# Fitting a minibinder to a bacterial sorting domain

The target comes from a bacterial protein that contains a secretion system C-terminal sorting domain. The site is a patch of strands and neighbouring loops, which a 65-residue minibinder meets with its first and third helices.

Target sequence: MWRNPTGINRFPERTFIDKIPSLTTGVLRIRFGLAKEGYVNIQVYDLTGRCVETIVNKRMGRGYYNITRSFYSHPDGVYFVKMRVGEISRMEKIIRLR

Starting binder: EKSFIEEIFDAFERVLKDAGLKELEERFVRLRKRFLSRNKDESDFFKIMAKFQSEFLAAIRKKKS

Predicted complex (target, then binder):
Amino acid sequence: MWRNPTGINRFPERTFIDKIPSLTTGVLRIRFGLAKEGYVNIQVYDLTGRCVETIVNKRMGRGYYNITRSFYSHPDGVYFVKMRVGEISRMEKIIRLR
Amino acid sequence: EKSFIEEIFDAFERVLKDAGLKELEERFVRLRKRFLSRNKDESDFFKIMAKFQSEFLAAIRKKKS
């Protein structure tokens, strides 16, 4: 609901994670919402299962969030973004390619 | 509940499928099955994934050129 121009909702009605584009040249954008205070853990793993970056690891309040992270320092490859946002969790692939 | 290794296998298999790399996907599925049935030295997992990543990147770079 954070992109609903017809409503004035300051808080999402349900917790959600938006889809992440699968191909990137160097920028990772993660959008999510929390319908109530919850724990958020977002980490990036390489193909061997090593965590190469922790983006979020804390409790966060109700609201809409848009996190942007530079990925230019990482070599080309396939990476997985594992996300826990409150009670939902998801793993998305990203392909880092110059 | 799937283990993290199984999640990685599933996700990379999807990457290969989405890229249309059918021959590479078929080899990956066979090696994944063999690995899971024979239990699973962590260093063998790393070798498998590194090999297929290298082949995947080479294949998609050829498609871009």
């Amino acid at each position: 609901m954070w992109r609903n121009p017809t409503g004035i909702n300051r808080f999402p009605e349900r917790t959600f994670i938006d889809k992440i584009p699968s191909l990137t040249t160097g920028v990772l954008r993660i959008r999510f919402g929390l319908a109530k205070e919850g724990y958020v853990n977002i980490q990036v793993y390489d193909l061997t299962g090593r965590c190469v970056e922790t983006i979020v690891n804390k409790r966060m309040g109700r609201g809409y969030y848009n996190i942007t992270r530079s990925f230019y320092s990482h070599p080309d490859g396939v990476y997985f973004v594992k996300m826990r946002v409150g009670e939902i969790s998801r793993m998305e692939k990203i392909i880092r390619l110059r | 509940e799937k283990s993290f290794i199984e999640e990685i296998f599933d996700a990379f298999e999807r990457v290969l499928k989405d890229a249309g790399l059918k021959e590479l996907e078929e080899r990956f599925v066979r090696l994944r099955k063999r690995f899971l049935s024979r239990n699973k030295d962590e260093s063998d997992f790393f070798k498998i994934m590194a090999k297929f990543q290298s082949e995947f990147l080479a294949a998609i770079r050829k498609k871009k050129s």

The target's strands contribute Y45, G77, V78, F80, K82, M91, K93 and I95, and its loops add L23, D46 to G49, D76, L97 and R98.

All structures and effects here are computed, by comparing predicted interfaces, and none is measured. Each variant makes replacements in the template, the best binder so far, and is judged against it.

## R14E

The binder's R14, in helix 1, has no lasting contact with the target. What does reversing its charge do?

The variant is predicted to bind better and becomes the template. E14 lies against the target's K93 and forms a salt bridge with it, while the binder's V15 reaches the target's V78. A likely reason is that an acid suits a spot beside lysine, where arginine offers only a like charge.

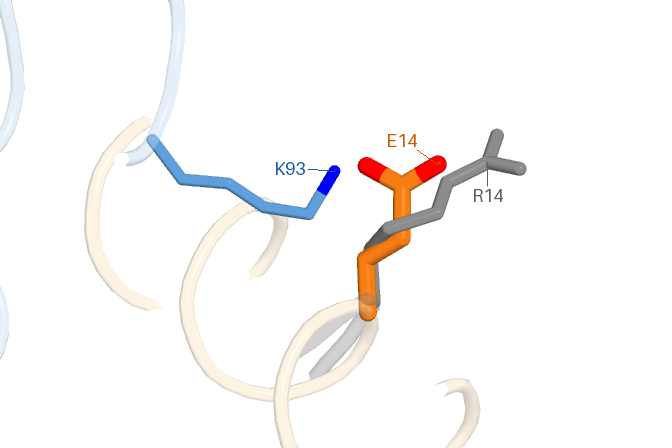
R14E beside the target's K93, with the old side chain gray, the new one orange and target residues blue. The close-ups each come from a single predicted structure, whose polar contacts are dashed; the text counts only contacts that most of the models share.

## F12Y and M49I

F12 in helix 1 rests on the target's L47 and V78, and M49 in helix 3 also meets L47. How do an added hydroxyl and a branched side chain fare together?

The modelled interaction gets much weaker, and the template stays. No reliable pose emerges, so there are no new contacts to read. Burying a hydroxyl or crowding L47 could be costly, but the effects cannot be separated.

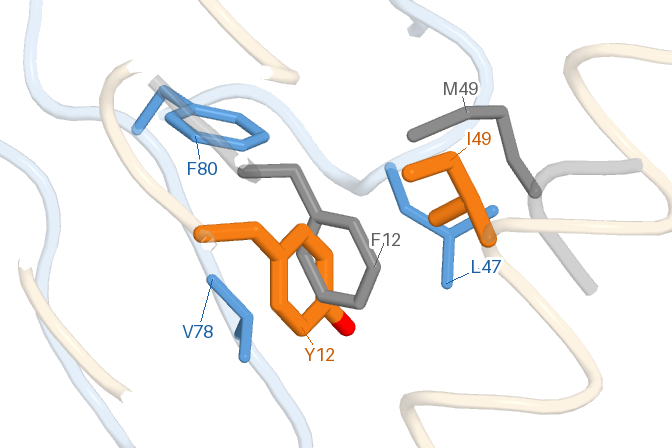
F12Y and M49I, with the target's L47, V78 and F80.

## F12I

Isoleucine keeps position 12 hydrophobic, facing the target's L47 and V78. Can it stand in for the ring?

The replacement is predicted to weaken binding greatly and is dropped. Again the binder's placement is uncertain. Hydrophobicity alone seems insufficient here, and the size and flat shape of phenylalanine probably matter.

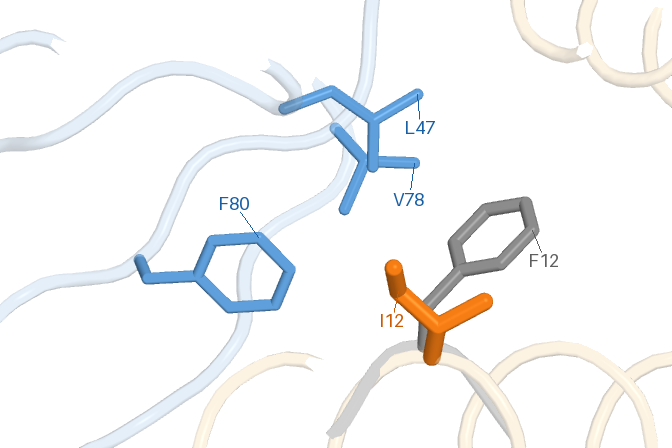
F12I, with the target's L47, V78 and F80.

## F4W

Near the start of helix 1, F4 lies on the target's Y45 and G49. What happens with a larger ring system?

This variant is predicted to bind worse and is set aside. W4 meets the target's T48 and G49 but leaves Y45, while the binder's I8 gains the target's L47. The indole may be too bulky to settle against the tyrosine.

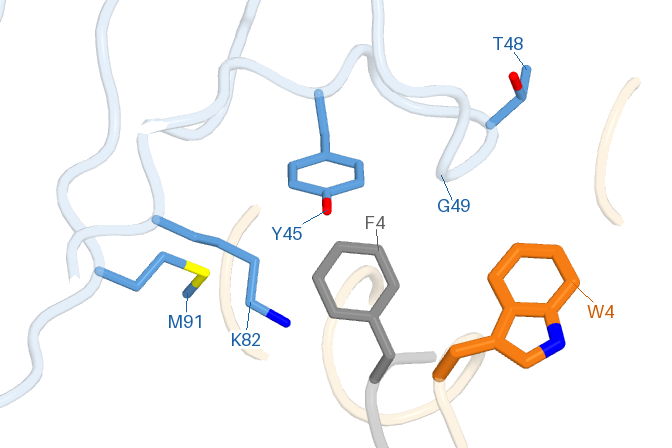
F4W, with the target's Y45, T48 and G49.

## F4L

Leucine gives the same position, over the target's Y45 and G49, a smaller, aliphatic side chain. Which way does the prediction move?

The modelled interaction gets stronger, and L4 joins E14 in the template. L4 keeps Y45 and releases G49, while the binder's I8 gains the target's Y45, L47 and M91. The binder's V15 and Q53 lose the target's V78 and L47, respectively. Less bulk at position 4 plausibly lets I8, one helical turn along, sit more snugly.

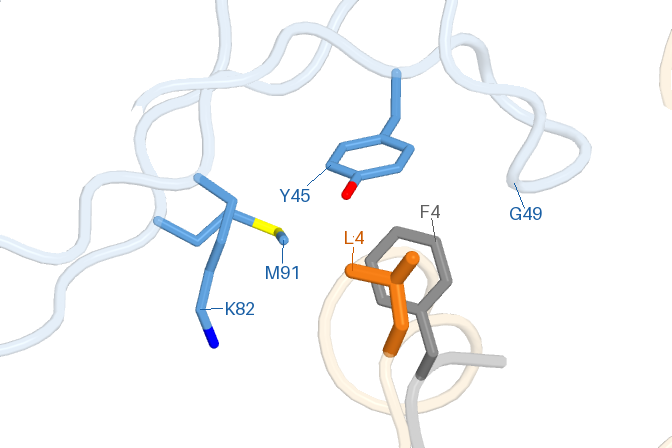
F4L, with the target's Y45, G49 and M91.

## L4F and M49Q

L4 touches the target's Y45, and M49 now covers the target's L47 and T48. What follows from restoring phenylalanine while making position 49 polar?

The pair is predicted to weaken binding, so neither is kept. Q49 touches the target's L47 and hydrogen-bonds to its backbone. F4 regains the target's G49, but the binder's I8 loses the target's Y45 and M91. Undoing F4L could explain the decline, which leaves the effect of Q49 unknown.

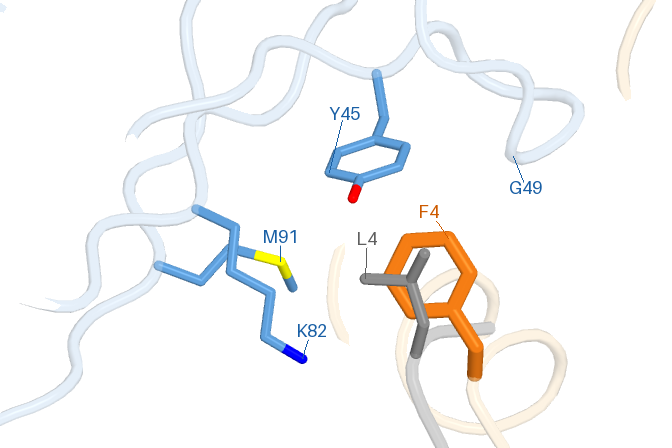
L4F, with the target's Y45, G49 and M91.

## I8F

The binder's I8 sits among the target's Y45, L47, F80 and M91. How does an aromatic ring suit this hydrophobic cluster?

The variant is predicted to bind far worse, and I8 stays. F8 keeps Y45 and F80 and reaches the target's G49, but gives up L47 and M91. The binder's L4 also comes off Y45. The space seems to fit compact, branched isoleucine, with a longer side chain disturbing its neighbours.

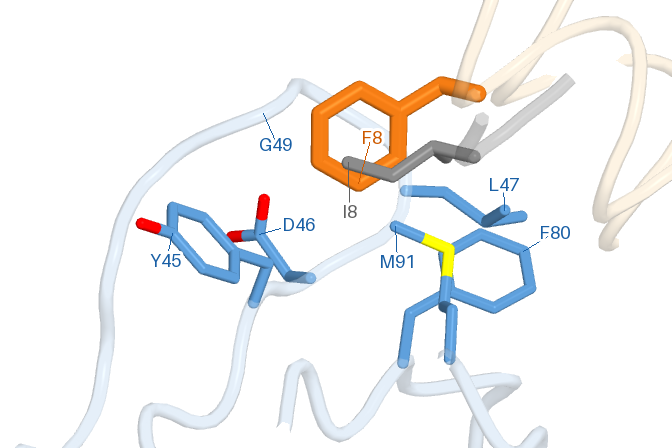
I8F, with the target's Y45, L47, G49, F80 and M91.

## I5M

I5 in helix 1 only grazes the target's loop at L47, T48 and G49. Does the reach of methionine make a difference?

Predicted binding is essentially unchanged, and the template keeps I5. M5 does settle against the target's T48, but a contact at the rim probably buries too little surface to matter.

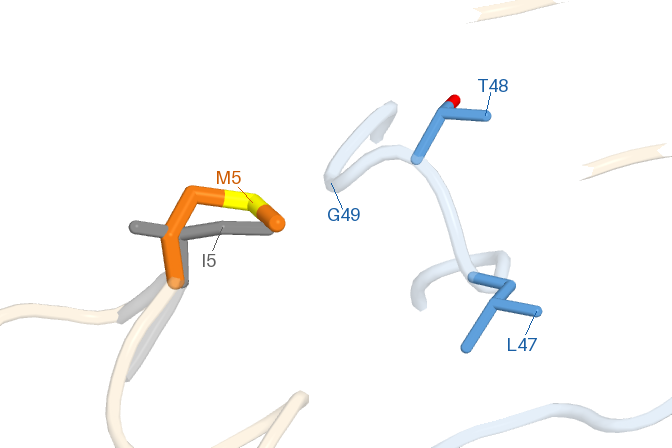
I5M, with the target's L47, T48 and G49.

## L4E and F12M

L4 leans on the target's Y45, while F12 now spans the target's L47, V78 and F80. What do an acid at position 4 and a flexible chain at position 12 bring?

Together they are predicted to weaken binding sharply, and both are discarded. E4 hardly reaches the target's Y45 and G49, and M12 only brushes L47 and V78. The binder's I8 also loses the target's Y45 and M91. Both positions appear to shed hydrophobic packing, so neither can take the blame alone.

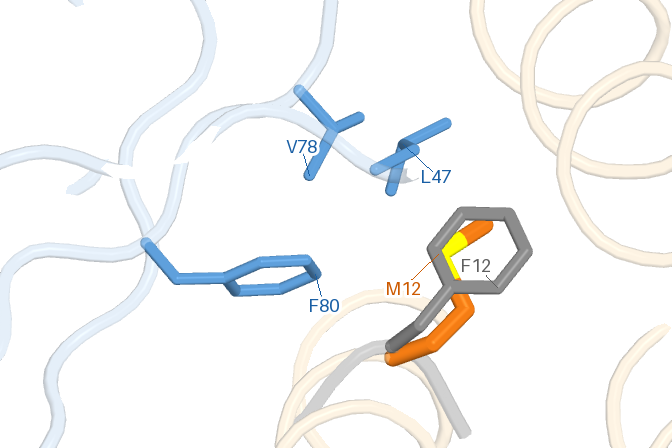
F12M, with the target's L47, V78 and F80.

## E7Q and D18E

In helix 1, E7 forms a salt bridge with the target's K82 and touches M91, while D18 now only skims the target's K93. What if one acid is neutralized and the other lengthened?

The modelled interaction becomes far weaker, so the template stands. E18 forms a salt bridge with K93, but Q7 loses K82 and scarcely meets M91. The binder's I8 and F12 lose some packing too. The new charge pair may fail to repay the lost one, although neither replacement is tested alone.

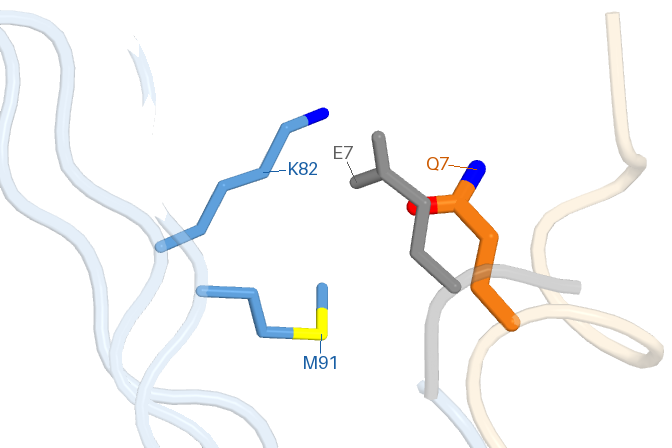
E7Q, with the target's K82 and M91.

## L57F

L57 in helix 3 lies against the target's D76 and G77. How does a larger hydrophobic side chain fare here?

This variant is predicted to bind much worse and is not kept. F57 leaves D76 and spreads over the target's G77, V78, I95 and L97. Meanwhile the binder's I8 loses the target's Y45 and L47, and M49 loses the target's T48. The ring may shift the whole binder, gaining local contact at the expense of packing elsewhere.

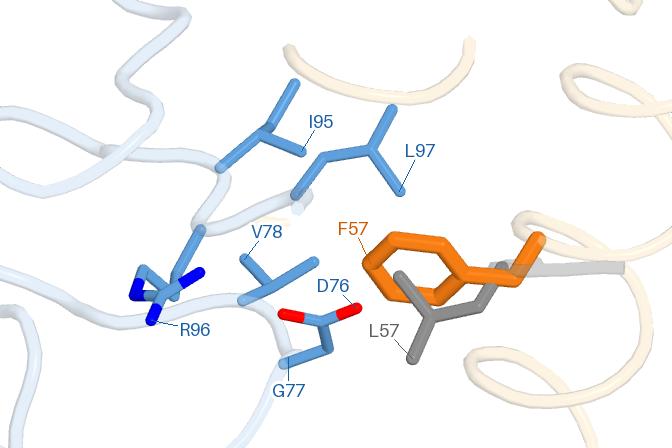
L57F, with the target's D76, G77, V78, I95 and L97.

## A11G

The methyl group of A11, in helix 1, touches the target's F80. What does removing it do?

The modelled interaction stays about level, and A11 remains. G11 makes only glancing contact with the target's F80 and K93, and the binder's F12 loses F80. The binder's E14 and V15 gain packing on the target's K93 and V78, respectively, which may offset those losses.

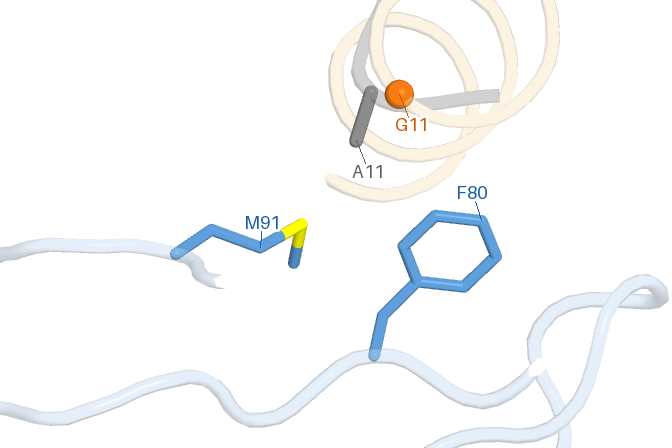
A11G, with the target's F80 and M91.

## R61H

Toward the end of helix 3, R61 forms a salt bridge with the target's D76 and lies along the target's L97. Can histidine fill this role?

A much weaker interaction is predicted, so R61 is retained. H61 holds no lasting contact with the target, and the binder's L57 loses D76 as well. Shorter and mostly uncharged at neutral pH, histidine probably lacks both the reach and the charge needed.

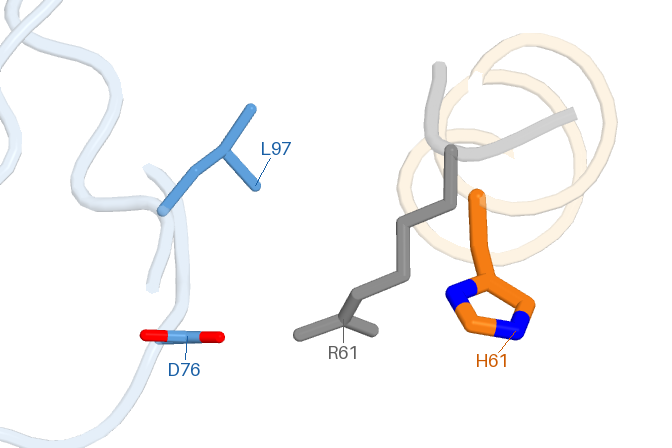
R61H, with the target's D76 and L97.

## I8M

Methionine offers an unbranched, flexible chain where I8 meets the target's Y45, L47, F80 and M91. How does flexibility play out in this space?

The replacement is predicted to weaken binding greatly, and I8 stays. M8 touches the target's L47, G49 and F80 but misses Y45 and M91. The binder's L4 loses Y45, and E7 loses its salt bridge to the target's K82. As with phenylalanine, a longer side chain seems to unsettle this stretch of helix.

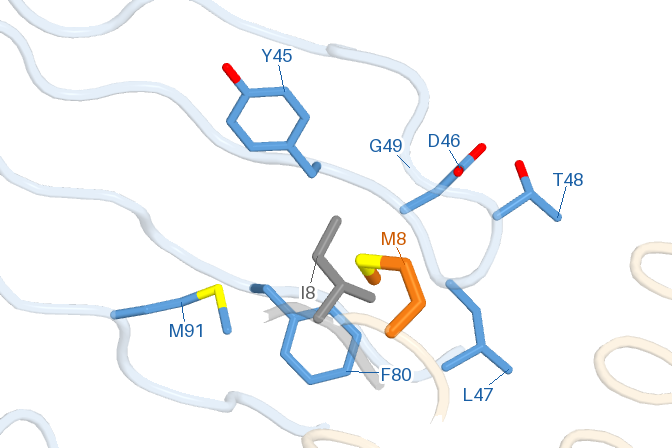
I8M, with the target's Y45, L47, G49, F80 and M91.

## V15L and K64L

V15 in helix 1 touches the target's K93, and K64 at the tip of helix 3 just brushes the target's L97. What comes of putting leucine at both?

The variant is predicted to bind better, and both leucines enter the template. L15 keeps K93 and extends to the target's I95, while L64 finds the target's L23. The binder's I5 and A11 also gain the target's T48 and K93, respectively. Wider hydrophobic coverage is a plausible cause, though the credit cannot be divided.

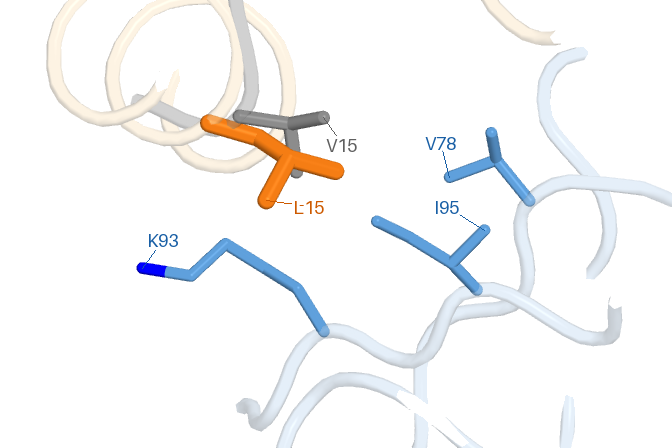
V15L, with the target's V78, K93 and I95.

## I8F again

In this template, I8 still contacts the target's Y45, L47, F80 and M91. Does phenylalanine behave differently alongside the new leucines?

Once more the modelled interaction gets far weaker, and the replacement is dropped. F8 keeps M91 this time, but again trades the target's L47 for G49. The binder's F12 loses the target's F80, and both I5 and M49 lose the target's T48. The repeat suggests that the poor fit lies in the space around position 8 itself.

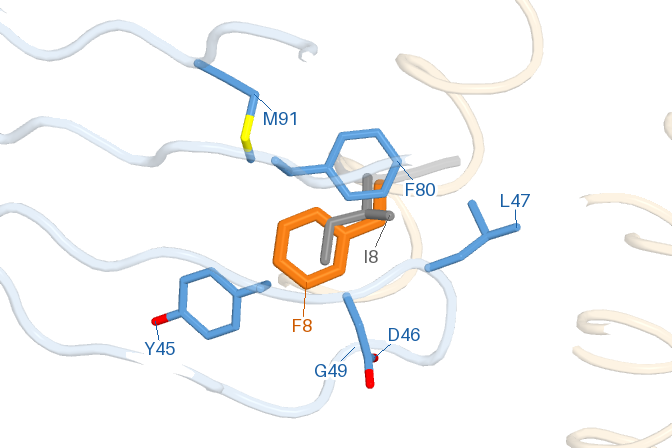
I8F, with the target's Y45, L47, G49, F80 and M91.

## The final design

The best design carries F4L, R14E, V15L and K64L. It is predicted to bind far better than the starting binder, with a confidently modelled interface.

Final binder: EKSLIEEIFDAFEELLKDAGLKELEERFVRLRKRFLSRNKDESDFFKIMAKFQSEFLAAIRKKLS

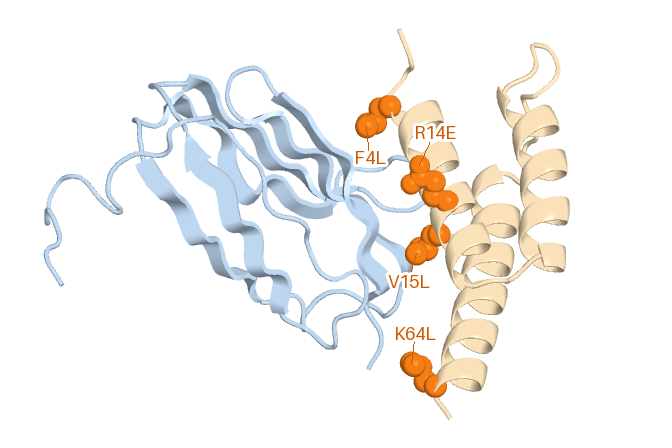
The final complex, with the target pale blue, the binder pale orange and side chains that differ from the start as orange spheres.

## What this target wants

The predictions favor a closely fitted hydrophobic core on the binder's helix 1: leucine at 4 against the target's Y45, isoleucine at 8 among Y45, L47, F80 and M91, and phenylalanine at 12 over L47, V78 and F80. Binder positions 5 and 11 tolerate the replacements tried.

Around that core, they favor complementary charges: glutamate at 14 for the target's K93, arginine at 61 for D76 and, less certainly, glutamate at 7 for K82. Leucines at 15 and 64, favored as a pair, extend coverage to the target's I95 and L23.

Helix 3 also supplies F45, F46 and M49 against the target's T48, F56 against V78 and I95, L57 against D76 and G77, and a hydrogen bond from Q53 to the backbone of V78. Of these, only L57 is tested alone.

The predictions argue against aromatic rings at binder positions 4, 8 and 57, methionine at 8, isoleucine at 12 and histidine at 61. A side chain that gains contacts of its own can still weaken modelled binding when the rest of the interface loses its fit.